# Variants of a minibinder against large ribosomal subunit protein uL14

The target was large ribosomal subunit protein uL14.

Target sequence: MSKRGRGGSSGNKFRMSLGLPVGAVVNCADNTGAKNLYVISSGVRGRLNRLPAAAVGDMVMATVKKGKPDLRKKVMPAVIVRQRKPWRRKDGVFMYFEDNAGVIVNPKGEMNPSAITGPIGKECADLWPRIASAANAIV

Starting binder sequence: NKRALAALRRYRDNGPEIEDDAREVALAIIEMGDRDLLYAILEAQNAEPEKRREAVERLIAHVERQ

All structures and binding outcomes were predicted computationally, and none was measured.

## R23H

Binder R23, in helix 2, lay against target T63. After R23H, the predicted affinity was lower, and the starting sequence remained the working design. The variant could not be placed reliably on the target, so the histidine's contacts were unknown. Its rigid ring may have fitted poorly beside T63.

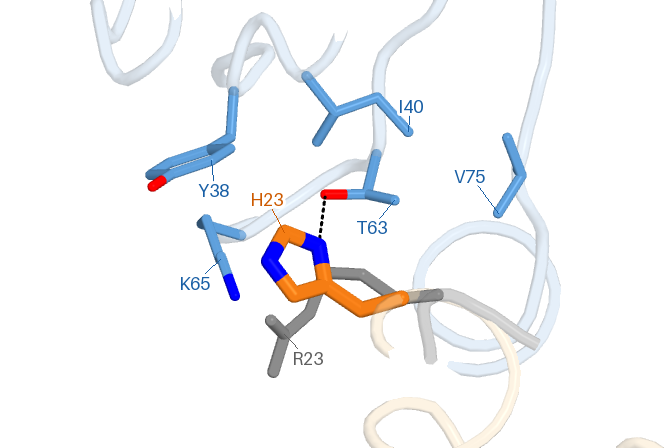
R23H near target I40, T63 and V75, with the old side chain in gray, the new one in orange and target residues in blue. Each close-up shows one of several predicted models, with close polar atoms joined by dashes; a bond that most other predictions lack is treated as absent in the text.

## L42W

Binder L42, in helix 3, touched a nonpolar cluster formed by target M61, V75 and P77. With L42W, predicted binding worsened, and leucine was kept. No dependable bound arrangement emerged. Tryptophan preserved the hydrophobic character of the position, but its indole was probably too large for the space.

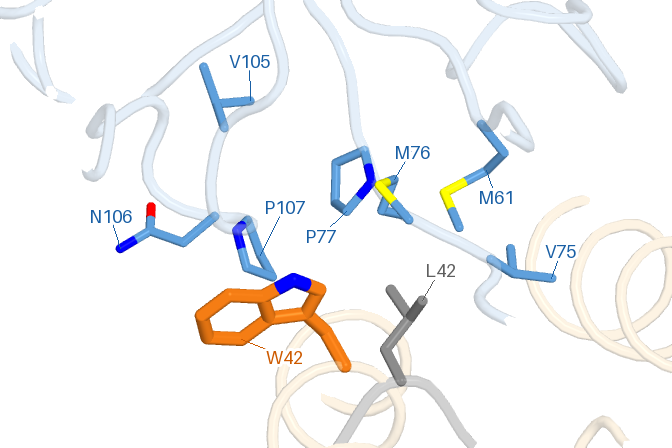
L42W beside target M61, V75, P77 and P107.

## P16E/R23M

Binder loop residue P16 rested against target K73, and binder R23 against target T63. The P16E/R23M variant was predicted to be detrimental and was set aside. Glutamate could in principle have paired with the lysine, but the modelled complex was too uncertain to show this. The loss could not be assigned to either replacement alone.

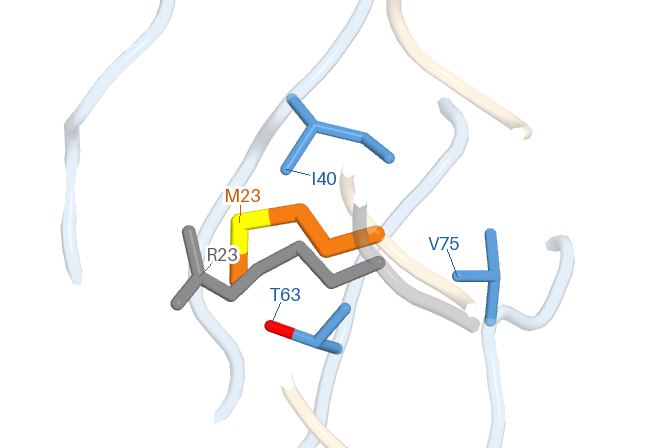
R23M with target I40, T63 and V75.

## E19D

Binder loop residue E19 lay along target R72 and formed a salt bridge with it. Modelling suggested that, upon E19D, the binder lost much of its affinity, so glutamate stayed. The binding geometry was unresolved. Because aspartate carries the same charge on a side chain one methylene shorter, insufficient reach toward R72 was a likely cause.

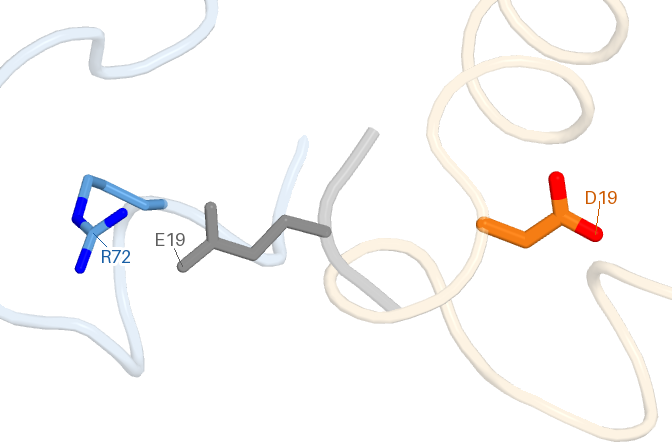
E19D beside target R72, with the variant laid onto the working design's pose.

## R35L

Binder R35, in helix 3, hydrogen-bonded to the backbone of target R45 and G46 and contacted target L48. R35L yielded a binder expected to grip the target far less firmly than the working design, and it was not retained. Its placement was uncertain. Leucine's side chain cannot donate hydrogen bonds, so an anchor to this target loop was probably lost.

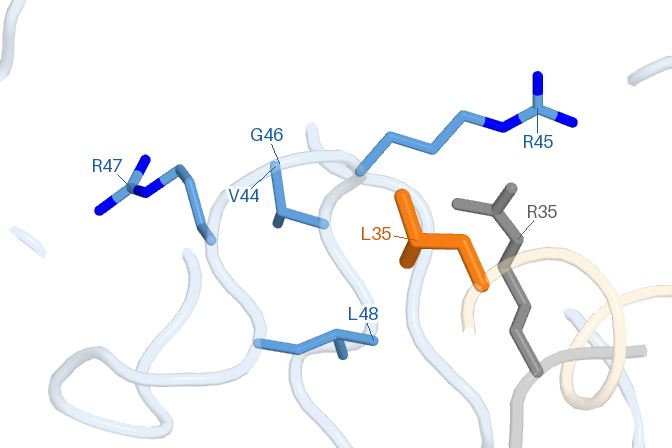
R35L beside the target loop from V44 to L48.

## E19D/Y39W

Binder E19 paired with target R72, while binder Y39, in helix 3, met target V44 and P107. With the working design as the baseline, E19D/Y39W greatly lowered predicted affinity, and neither replacement was kept. No trustworthy contacts could be read. E19D had already caused a large predicted loss by itself, leaving the effect of the tryptophan undetermined.

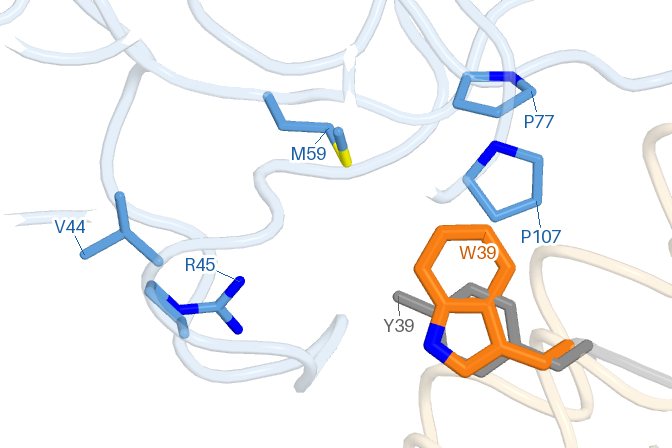
Y39W with target V44, M59, P77 and P107.

## A22R

Binder A22, in helix 2, only grazed target K73, K74 and V75. After A22R, the computed affinity was lower, and alanine was retained. The model did not settle on a clear complex. A long, positively charged side chain may have been crowded here or repelled by the target lysines.

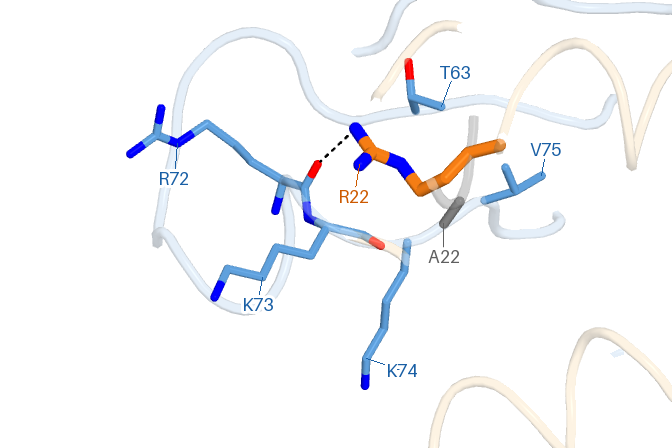
A22R near target R72, K73, K74 and V75.

## R35L/V56I

Binder R35 held the backbone of target R45 and G46, whereas binder V56, in helix 4, had no consistent contact with the target. With R35L/V56I, predicted binding worsened sharply, and the pair was dropped. The complex was poorly defined. Loss of the arginine probably sufficed to explain the result, given R35L alone, and V56I offered no evident rescue.

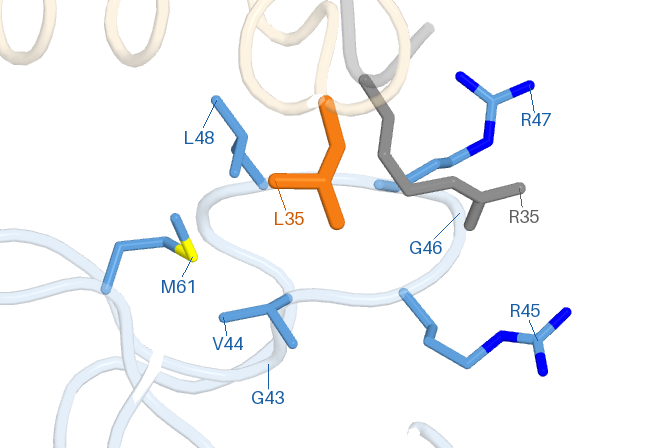
R35L with target V44, R45, G46, L48 and M61.

## N46E

Binder N46, in helix 3, formed a hydrogen bond with target K74. The N46E variant was predicted to be beneficial and became the working design. E46 formed a salt bridge with the same lysine. This charge pairing apparently outweighed losses elsewhere, namely the close contact of binder P16 with target K73 and the hydrogen bond from binder R35 to the backbone of target G46.

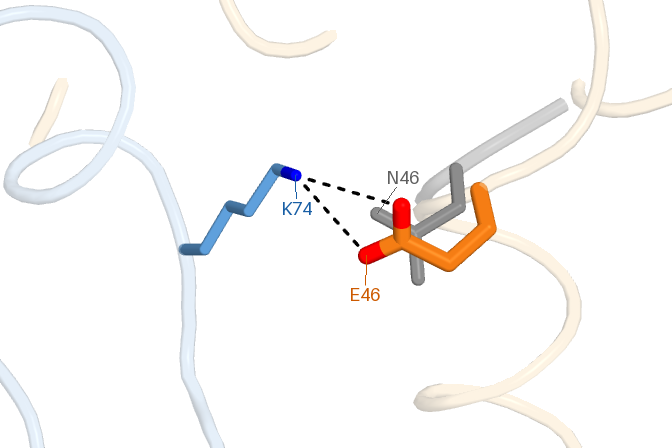
N46E beside target K74.

## P16G

In the working design, binder loop residue P16 now only brushed target K73. Modelling suggested that, upon P16G, the binder gained substantial affinity, and the replacement was carried forward with N46E. G16 made similarly marginal contact with K73. Elsewhere, binder A22 settled against target K74, and binder R35 lost its packing against target R45. The glycine's own contacts did not explain the gain; removing proline's backbone constraint may have let the binder sit more favorably.

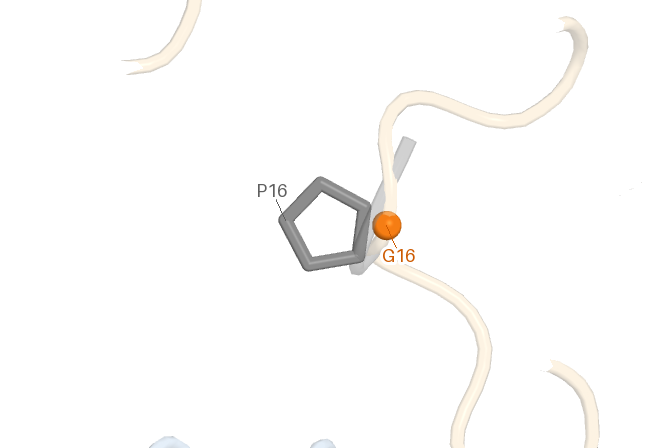
P16G, with no target residue close enough to be drawn.

## L42Y

Binder L42 sat among target M61, V75 and P77. L42Y yielded a binder predicted to hold the target far less firmly than the working design, which was left unchanged. The tyrosine's contacts could not be established. As with tryptophan, aromatic bulk was the likely problem, perhaps compounded by a hydroxyl group in nonpolar surroundings.

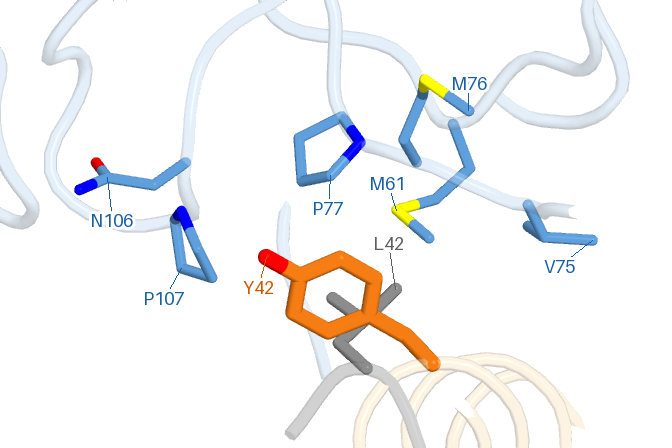
L42Y near target M61, V75, M76 and P77.

## L38V

Binder L38, in helix 3, contacted target L48 and M61. Relative to the working design, L38V markedly lowered computed affinity and was not adopted. V38 still touched M61 but no longer reached L48, while binder Q45 gained packing against target V75. Leucine's extra length therefore seemed important for spanning the gap between the target's loop and strand.

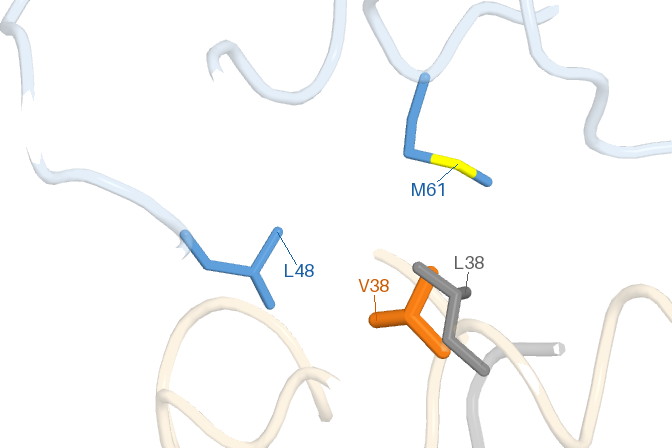
L38V with target L48 and M61.

## E17A/L42Y

Binder loop residue E17 formed a salt bridge with target K73, and binder L42 met target M61, V75 and P77. After E17A/L42Y, the predicted affinity was much lower, and both replacements were discarded. No reliable complex was obtained. Alanine could not have maintained the salt bridge, but the cost of that change was unclear because L42Y alone had also fared very poorly.

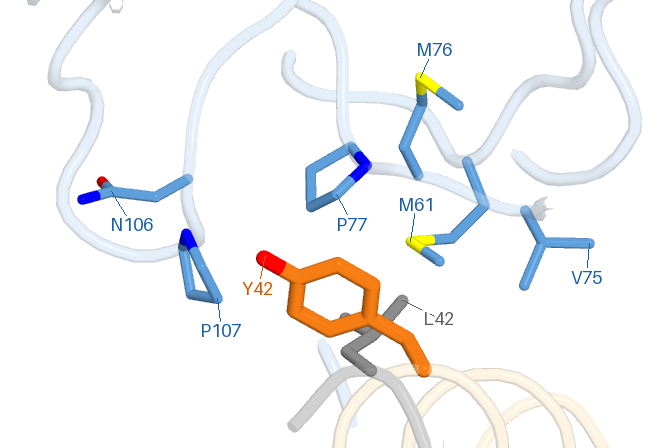
L42Y from the E17A/L42Y variant, beside target M61, V75 and P77.

## D34W

Binder D34, in the loop preceding helix 3, made only glancing contact with target L48. With D34W, modelled binding worsened greatly, so aspartate remained. The variant's position on the target was uncertain, and the original contact did not account for so large an effect. One possibility was that aspartate stabilized the start of the helix carrying binder R35.

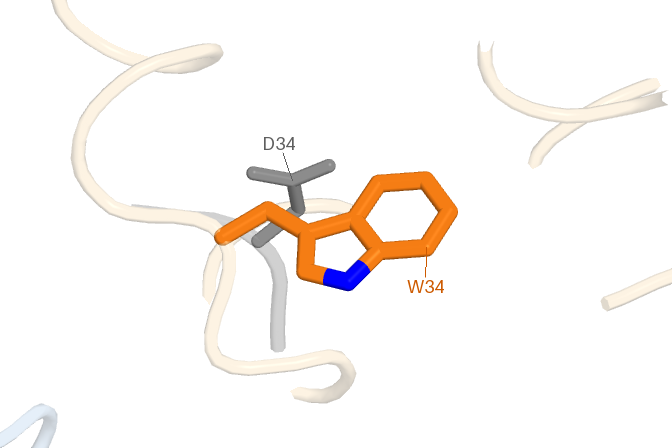
D34W, with no target residue near enough to appear.

## I30R

Binder I30, in helix 2, lay against target I40, S41, L48 and N49. The I30R variant was predicted to be strongly detrimental and was not kept. R30 touched target V22, S41 and N49 and hydrogen-bonded to N49 and the backbone of target I40. Binder A26 also gained contact with I40. The new hydrogen bonds may not have repaid the cost of partly burying a charge and giving up isoleucine's nonpolar contacts.

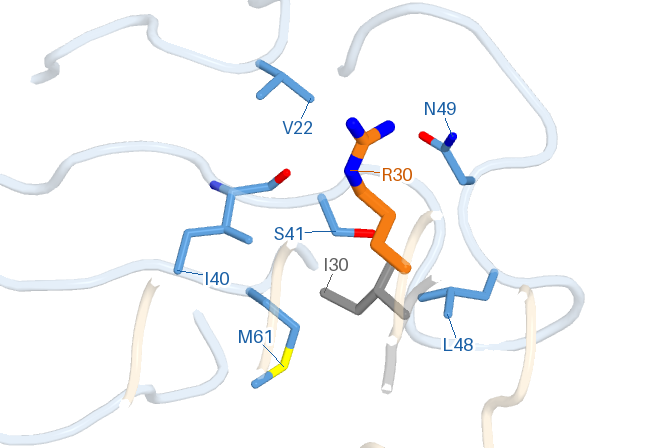
I30R among target V22, I40, S41, L48 and N49.

## Q45V

Binder Q45, in helix 3, leaned on target K74 and hydrogen-bonded to the backbone of target V75. Modelling suggested that, upon Q45V, the binder lost a great deal of affinity, and glutamine was retained. The new contacts were unresolved. Valine is shorter, lacks the amide needed for that hydrogen bond and is less suited to helices, any of which could have contributed.

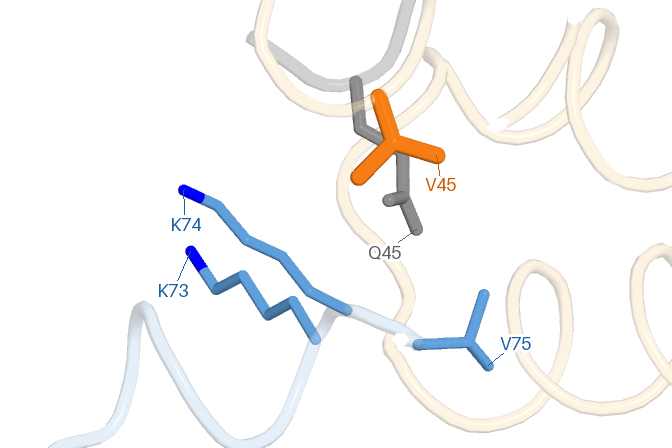
Q45V near target K73, K74 and V75, with the variant laid onto the working design's pose.

## A26W

Binder A26, in helix 2, touched target V75. A26W yielded a binder expected to grip the target much less firmly than the working design, and alanine stayed. No clear binding mode was found. Where a methyl group already reached the target, an indole probably could not fit without pushing the surfaces apart.

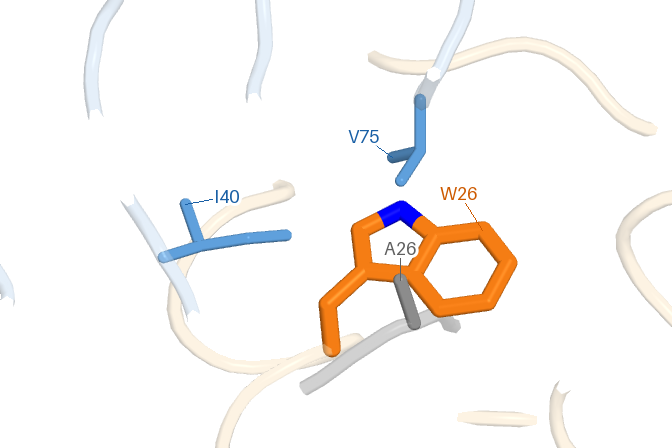
A26W beside target I40 and V75.

## R23T/I41F

Binder R23 contacted target T63, while binder I41, in helix 3, made no persistent contact with the target. With the working design as the baseline, R23T/I41F raised predicted affinity, and both replacements were kept. T23 maintained the contact with T63, and F41 reached target V75. Binder R35 gained a hydrogen bond to the backbone of target V44, whereas binder I30 lost contact with target I40 and S41. Added nonpolar contact at V75 was a plausible contribution, but neither replacement was tested alone.

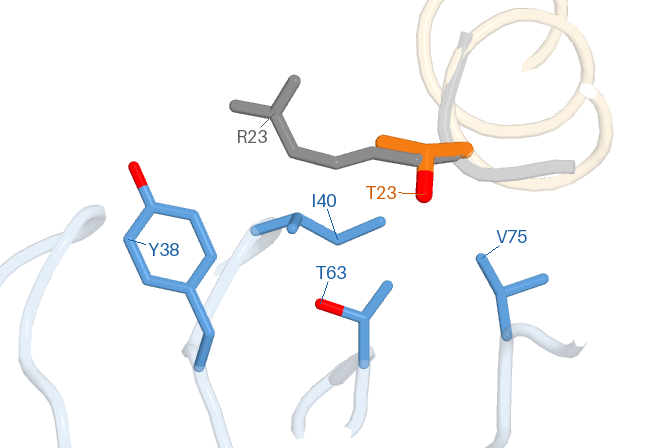
R23T with target Y38, I40, T63 and V75.

## The design carrying P16G/R23T/I41F/N46E

The best design overall combined P16G/R23T/I41F/N46E. It was predicted to bind far better than the starting design, and its interface was modelled with confidence.

Final binder sequence: NKRALAALRRYRDNGGEIEDDATEVALAIIEMGDRDLLYAFLEAQEAEPEKRREAVERLIAHVERQ

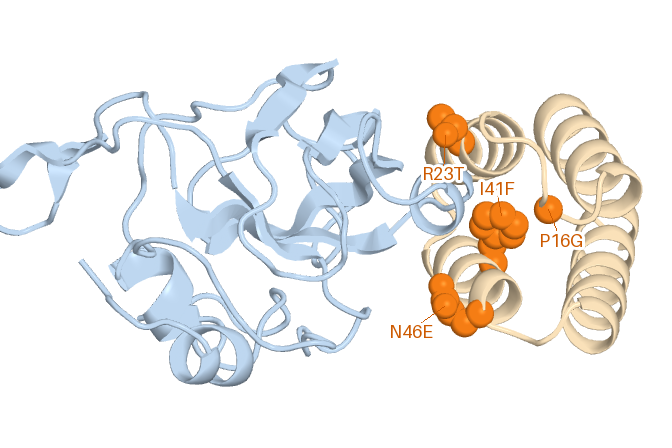
The whole final complex, with the target in pale blue, the binder in pale orange and the side chains that differ from the start as orange spheres.

## What the predictions favored

The predictions favored a closely fitted hydrophobic center on binder helix 3. Binder L38 spanned target L48 and M61, and binder L42 met target M61, V75 and P77. Size appeared to matter in both directions, since valine at position 38 and tyrosine or tryptophan at position 42 were disfavored. Aromatic rings were accommodated nearby, with binder Y39 against target V44 and P107 and binder F41 against target V75, although their individual contributions were not isolated.

Along the target's basic stretch, the best design presented glutamates: binder E19 to target R72, binder E17 to target K73 and binder E46 to target K74. Glutamate was preferred to aspartate at position 19 and to asparagine at position 46, suggesting that both reach and charge counted. Long polar side chains were favored where target backbone was available for hydrogen bonding, with binder R35 engaging target V44, R45 and G46, and binder Q45 engaging target V75.

On binder helix 2, the predictions favored small residues at positions 22 and 26 and isoleucine over arginine at position 30. Threonine suited position 23, at least alongside F41. In the binder's loops, glycine was preferred to proline at position 16 and aspartate to tryptophan at position 34, despite little direct contact. The changes predicted to be worth avoiding were added bulk at closely fitted sites, shortened side chains at positions 19 and 38, arginine at positions 22 and 30, and nonpolar replacements for the residues that hydrogen-bonded to the target backbone.